# Mutational analysis of a minibinder against a DUF4279 protein

A histidine in a loop, followed closely by a series of arginines, marks the site considered here near the N terminus of the target, a DUF4279 domain-containing protein from Roseobacteraceae. The binder was a helical miniprotein of 87 residues. All structures and binding outcomes were computed, and none was measured.

Target sequence: MTQLYHTATTAPAPLPHRIRLSDGRSRTDPASFTAEEIADAGYIASPPQPDHDPATQRLTWDGAAWGVEDIPVPDPVYRDLDSAALISLLETAGGMTPEQVVQSSNDPNLTYFWLLLKVSPFTSRANPKLPGALAGLDALGYLPNGSQAVLDGWPTA

Starting binder sequence: MSLRELIEEEVEILVRAPKSMARESLKSFVARVFGGKTFNPFLYVPFVNVYHEVRNDWENGEISEEELKELLREIARGLVRYVREAQ

Modelled complex:
Amino acid sequence: MTQLYHTATTAPAPLPHRIRLSDGRSRTDPASFTAEEIADAGYIASPPQPDHDPATQRLTWDGAAWGVEDIPVPDPVYRDLDSAALISLLETAGGMTPEQVVQSSNDPNLTYFWLLLKVSPFTSRANPKLPGALAGLDALGYLPNGSQAVLDGWPTA
Amino acid sequence: MSLRELIEEEVEILVRAPKSMARESLKSFVARVFGGKTFNPFLYVPFVNVYHEVRNDWENGEISEEELKELLREIARGLVRYVREAQ
């Protein structure tokens, strides 16, 4: 286990291969540095690192002491859905019945929605037209579980 | 040839060689000390970096040739010690 050193402005690290003494001279063989030379160059022996779970936590340094913090959980990455997968999601999460799918596909108020599905290879969960499309289905009575259920059920990648 | 003599020879080479040859010179030195063995090329990185620093200080007139040679002896001794401990 290599002793770590910090300064007034830097976090603990192994000694550099070169230190500069207060008189301007350098030393370049770390194993030969004396404690007096290390201190004269401004390095302070660091306290031992605390225990942590590296899978979920990381070490921090506040200028004087180690700390432990949780590694942030990343936001979900959502899968783009082809039209068949989107219709399946409307059924499974949105509660559309096969009869409602057929009825909505013939509804003149949804011609633009069904045209977009027909011509689009994929729909992103982040598509700016998606909230309005889901709200339209819901308002016309085709989406029993509502828009949020579809969004909450959207698969990750 | 003794380790002290190999170190002095390497110091003279490092003073005269182009800076760009530092890694090759240090690798050759380690091979001579350790009977032709080769080592992880990343081992040399900190030693090459320090060599460049002190060589630049000398070329800029900030240190004397005598000071340069003493720093290079330390670099060479440190490299040998580091390789021994890594085995």

Each variant was made from, and compared with, the best design up to that point, termed the reference. All mutations were in the binder. The first reference was the starting design, which the model could not place on the target with confidence.

## 1. E74Q

E74Q, in helix 4, gave a poorer predicted binder. Replacing the carboxylate with an amide removed a negative charge while keeping the length of the side chain. Neither design docked reliably, so the decline could not be traced to a contact, and the mutation was dropped.

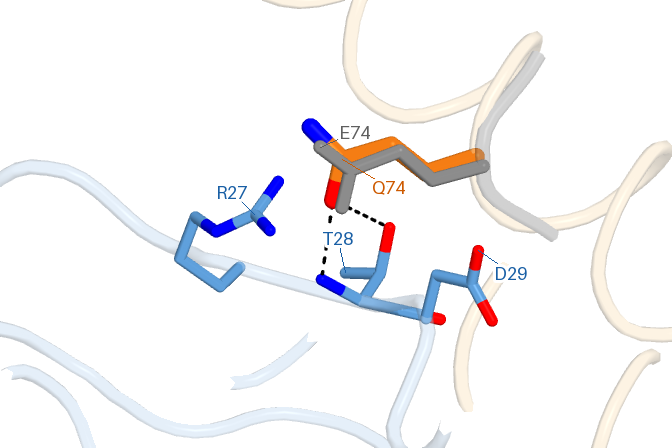
E74Q is shown near target R27, T28 and D29, with the old side chain in gray, the new one in orange and target residues in blue. Only one of the repeated predictions is pictured each time, with dashes for its possible hydrogen bonds; some don't hold up in repeat predictions, and the text doesn't count them.

## 2. F47M

With F47M, in helix 3, the modelled interaction got weaker. Methionine kept the position hydrophobic but exchanged a flat, rigid ring for a flexible chain. The binder's placement stayed uncertain, leaving no contacts to interpret, and F47 was retained.

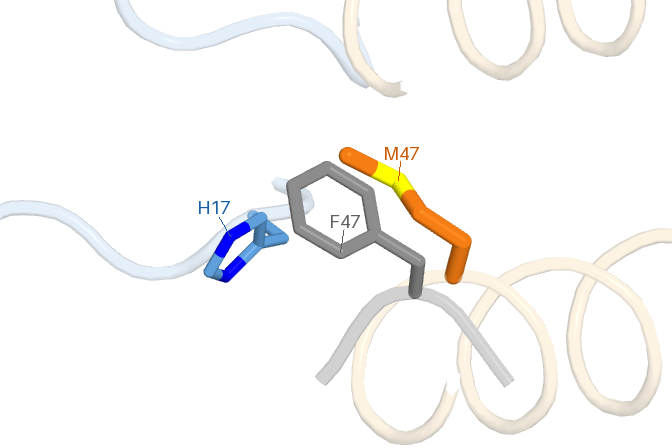
F47M is shown with target H17.

## 3. E74Y

E74Y made the binder less likely to bind, by the model. A bulky, neutral aromatic group took the place of the acid in helix 4. No dependable binding mode emerged to explain the result, and the reference was unchanged.

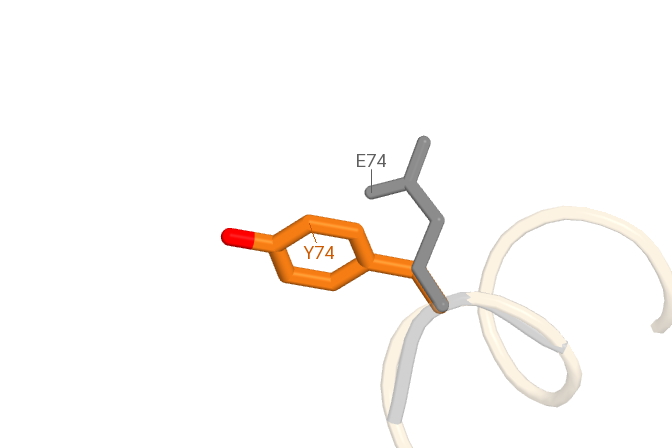
E74Y is shown with the old binder laid onto the new pose and no target residue close enough to draw.

## 4. F39Y, H52N and E74Q

Together, F39Y, H52N and E74Q weakened the modelled interaction. They added a hydroxyl to a loop residue, put a small amide in helix 3 and neutralized the helix 4 glutamate. E74Q had been unfavorable alone, so the other two were not necessarily harmful. The complex remained poorly defined, and none of the three was kept.

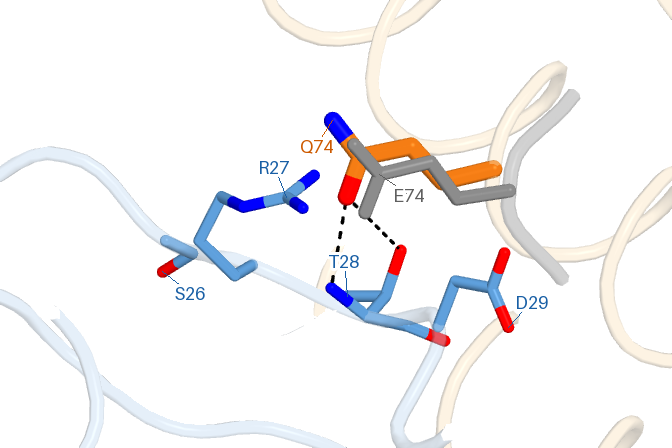
E74Q is shown with target S26, R27, T28 and D29.

## 5. L71Q

The L71Q variant was a poorer predicted binder and was discarded. It carried a polar amide in place of a hydrophobic side chain in helix 4. That could have cost packing within the binder or against the target, but the uncertain placement did not distinguish the two.

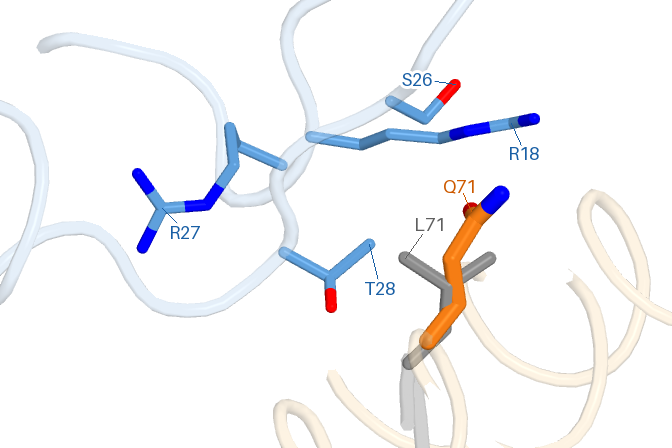
L71Q is shown with target R18, S26, R27 and T28.

## 6. E74A

For E74A, the model judged binding less likely. Alanine suits a helix well, but it lacks both the reach and the charge of glutamate. There was again no trustworthy interface to inspect, and E74 stayed.

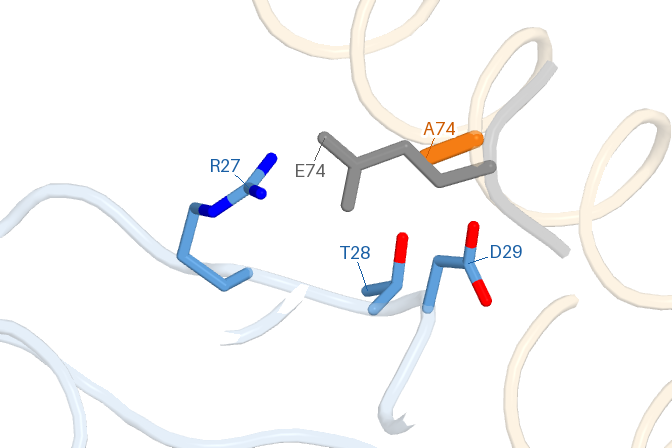
E74A is shown with target R27, T28 and D29.

## 7. V45S

V45S left predicted binding about the same. This helix 3 position tolerated a small polar residue in place of a branched hydrophobic one, although the binder still had no settled position on the target. The mutation was not adopted.

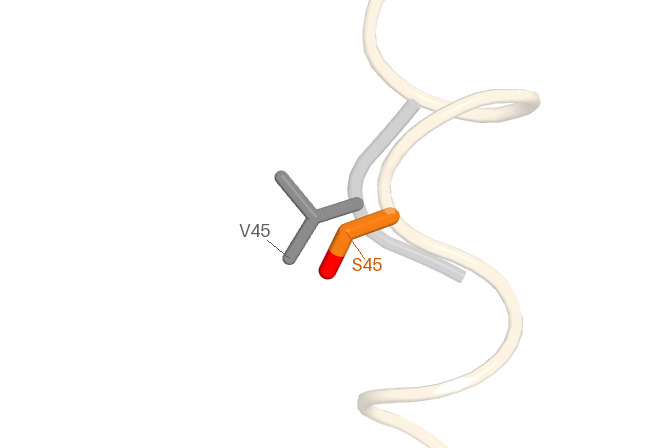
V45S is shown with no target residue close enough to draw.

## 8. G78F

The modelled interaction weakened with G78F. A large ring was introduced into helix 4 where there had been no side chain. Crowding was a possible cause, but no reliable complex was available to support that inference, and the glycine was kept.

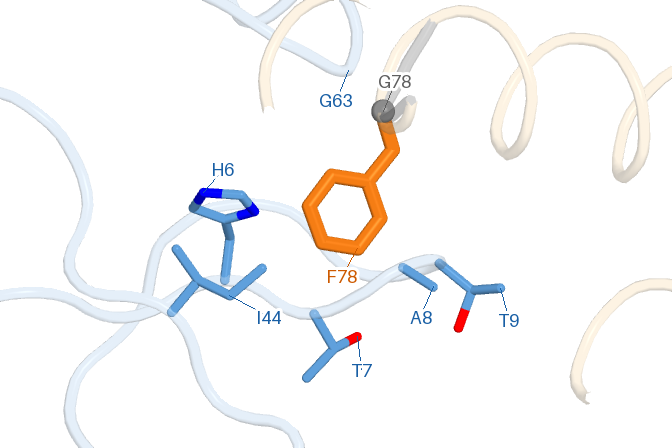
G78F is shown near target H6, T7, A8, T9, I44 and G63, with the old binder laid onto the new pose.

## 9. F47Q, E74R and I75P

Combining F47Q, E74R and I75P produced a poorer predicted binder. The variant lost an aromatic ring in helix 3, while helix 4 received a charge reversal and a proline, which tends to disrupt helices. Any of these might have contributed, and the docking was too uncertain to say more. The starting design remained the reference.

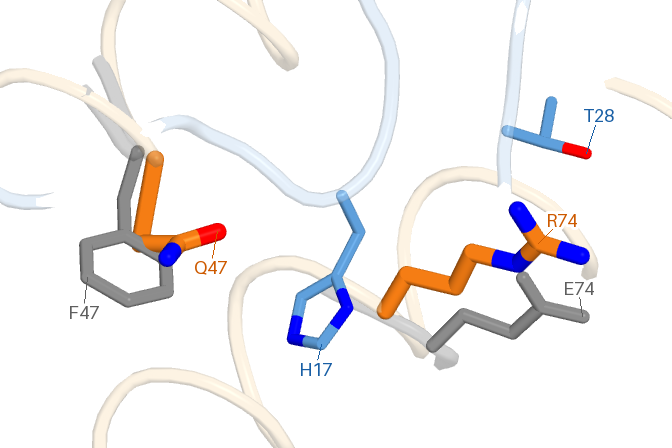
E74R and F47Q are shown with target H17 and T28, with the old binder laid onto the new pose.

## 10. Y82E

With Y82E, the modelled interaction got stronger. The mutation replaced an aromatic residue with an acid late in helix 4, and the binder now adopted a defined position on the target. E82 itself made no persistent contact with the target, so direct contacts did not explain the gain. The added negative charge may have suited the arginine-rich site, or the tyrosine may have hindered docking. This variant became the reference.

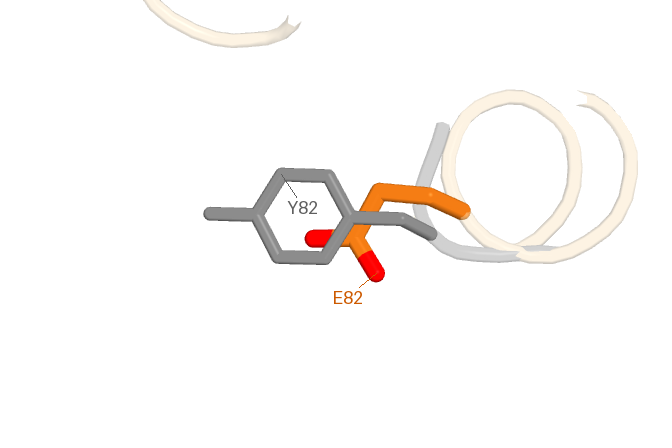
Y82E is shown with no target residue close enough to draw.

## 11. F47H, D57E and L71Y

F47H, D57E and L71Y together gave a better predicted binder. In helix 3, H47 lay against target H17 as the phenylalanine had, and the longer E57 preserved the aspartate's salt bridges to target R18 and R20. In helix 4, Y71 retained the leucine's packing against target S26 and T28, along with the hydrogen bond from its own main chain to T28. It also added a hydrogen bond to the backbone of target S26, which a leucine side chain cannot make.

Elsewhere, binder E82 began to pack against and hydrogen-bond to target H17, while binder V54 and I75 lost their packing with target R18 and T28, respectively. The new hydrogen bonds plausibly helped, but no single mutation could be credited. All three were carried forward.

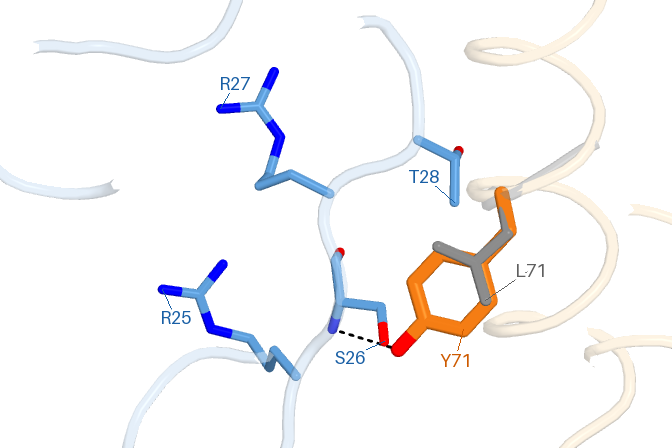
L71Y is shown with target R25, S26, R27 and T28.

## 12. E57L

E57L made the binder far less likely to bind, by the model. In the reference, this helix 3 glutamate formed salt bridges with target R18 and R20. Leucine could offer those arginines neither charge nor hydrogen bonds, and the model no longer placed the binder confidently. Since aspartate had made the same bridges, the carboxylate appeared to be the feature that mattered. E57 was retained.

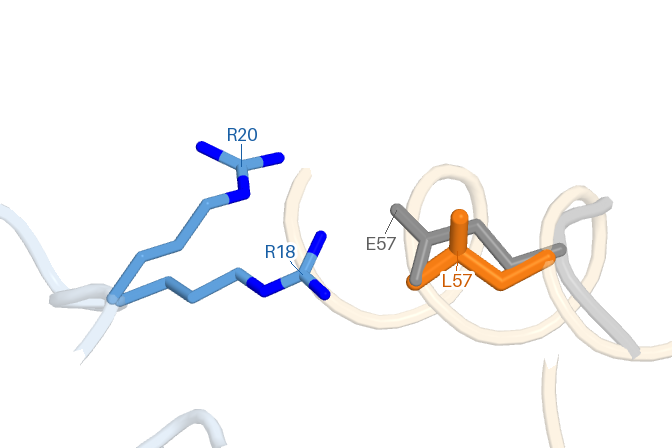
E57L is shown with target R18 and R20, with the variant laid onto the earlier design's pose.

## 13. Y71T

The Y71T variant was a much poorer predicted binder. The tyrosine had covered target S26 and T28 and hydrogen-bonded to the S26 backbone, whereas threonine left no well-defined complex. Threonine also has a hydroxyl, but it is short, and its branching near the main chain is unfavorable in helices. Leucine had supported docking here and glutamine had fared worse than leucine, suggesting a need for a sizeable, largely hydrophobic side chain. The tyrosine stayed.

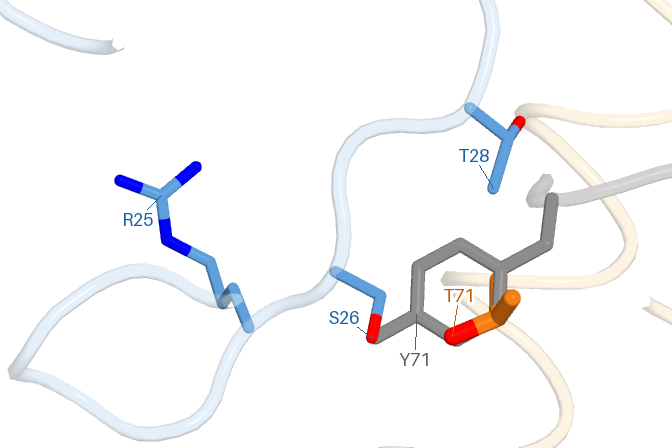
Y71T is shown with target R25, S26 and T28.

## 14. E74Q

Introduced into the current reference, E74Q made little difference to the modelled interaction. Glutamine lost the salt bridge to target R27 and the hydrogen bond to the backbone of target D29. It still packed against target R27, T28 and D29 and hydrogen-bonded to both the side chain and backbone of T28.

The charge therefore seemed dispensable in this setting, with shape and hydrogen bonding perhaps sufficient. The same mutation had been unfavorable in the starting design, so its effect depended on the rest of the binder. It was not adopted.

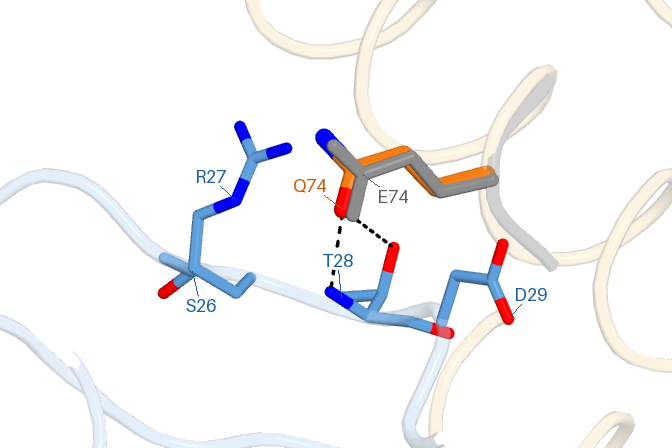
E74Q is shown with target S26, R27, T28 and D29.

## 15. I75L

By the model, I75L made binding more likely. The isoleucine in helix 4 had only grazed target T28, whereas the main chain of L75 hydrogen-bonded to it. Binder V54 also regained its packing against target R18. Binder E74 gave up its hydrogen bond to the side chain of target T28, as well as its packing and hydrogen bond with target D29.

Because the new bond came from the main chain, the leucine probably acted indirectly. It is better suited to helices than isoleucine and may have let helix 4 settle more favorably against the target loop. The variant became the reference.

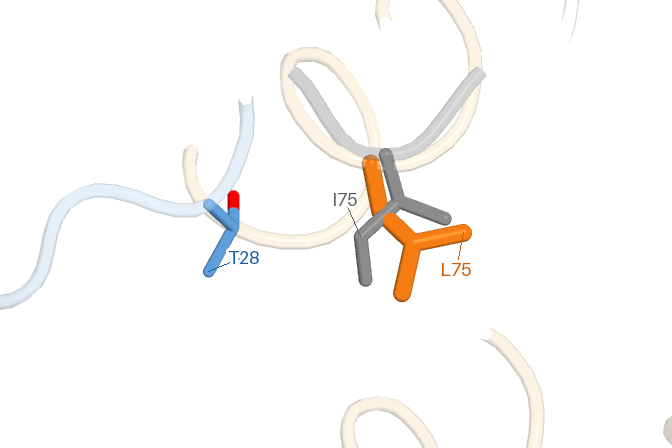
I75L is shown with target T28.

## 16. F42E, R81K and R84E

The combination of F42E, R81K and R84E strengthened the modelled interaction. Of these positions, only 81, in helix 4, was in sustained contact with the target. The arginine had formed a salt bridge with target D29 and packed against target A31. Lysine kept the bridge and packed against D29 itself, losing the A31 contact.

Positions 42, in helix 3, and 84, in helix 4, lay outside the interface before and after. Their glutamates made the binder more negative, which may have complemented the site's arginines at a distance. The individual contributions were not separated, and all three mutations were carried forward.

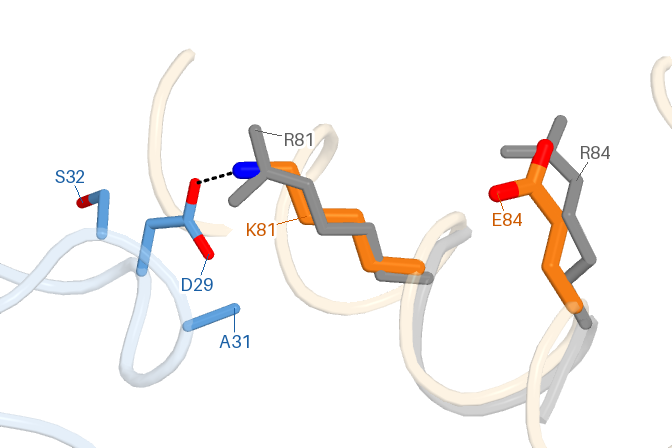
R81K and R84E are shown with target D29, A31 and S32.

## 17. H47Q, E53K and L75F

With H47Q, E53K and L75F, the modelled interaction became far weaker. In the reference, H47 packed against target H17, E53 formed salt bridges with target R18 and R20, and the L75 main chain bonded to target T28. The variant could no longer be docked reliably.

Placing a positive lysine opposite the arginines was the most evident chemical conflict. However, losing the ring at 47 or adding bulk at 75 could also have been responsible, and none of the mutations was tested alone. All were discarded.

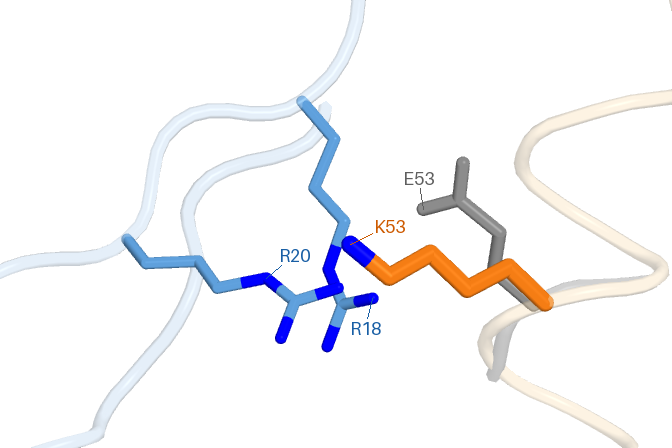
E53K is shown with target R18 and R20, with the variant laid onto the earlier design's pose.

## 18. A17I, E24R and N40D

A17I, E24R and N40D left the predicted likelihood of binding essentially unchanged. Binder positions 17 and 40 lay in loops and 24 in helix 2, and none engaged the target consistently before or after mutation. This probably explained why added bulk and altered charges were tolerated. The reference was kept.

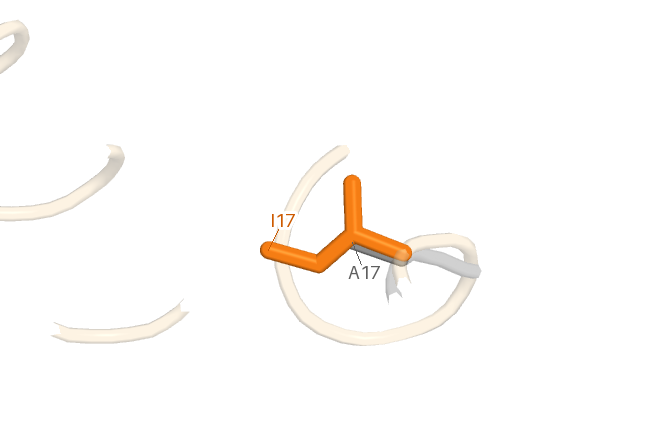
A17I is shown with no target residue close enough to draw.

## The resulting design

The best design was variant 16, which carried F42E, F47H, D57E, L71Y, I75L, R81K, Y82E and R84E. It was a far better predicted binder than the starting design, and its interface was modelled with confidence.

Final binder sequence: MSLRELIEEEVEILVRAPKSMARESLKSFVARVFGGKTFNPELYVPHVNVYHEVRNEWENGEISEEELKEYLRELARGLVKEVEEAQ

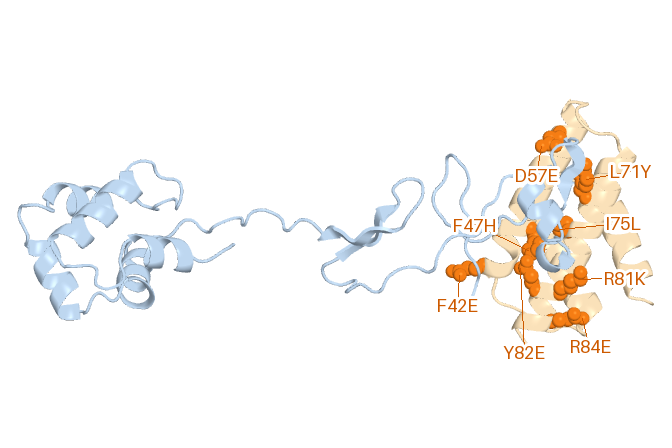
The whole final complex is shown with the target in pale blue, the binder in pale orange and side chains that differ from the start as orange spheres.

## What the predictions favored at this target

The predictions favored binder helices 3 and 4 lying across target H17 to D29. On helix 3, acids at 53 and 57 paired with target R18 and R20, with the clearest evidence for 57. Hydrophobic V50 packed against target H17, R18 and T28, and V54 against R18. P46 and a ring at 47 packed against target H17. These packing roles rested mainly on the structure, since 46, 50 and 54 were never varied.

On helix 4, the model favored a large, mostly hydrophobic residue at 71, where tyrosine both packed against target S26 and bonded to its backbone. Leucine was preferred to isoleucine at 75, and the main chain at both 71 and 75 bonded to target T28. Position 74 accepted glutamate or, once the interface was established, glutamine beside target R27 and T28. A basic residue at 81 paired with target D29, and glutamate was preferred to tyrosine at 82, where it came to hydrogen-bond with target H17.

The clearest things to avoid were a hydrophobic replacement for the acid at 57 and a short polar residue at 71. A positive charge at 53, phenylalanine at 75 and proline in helix 4 were also suspect, although each was tested only alongside other mutations.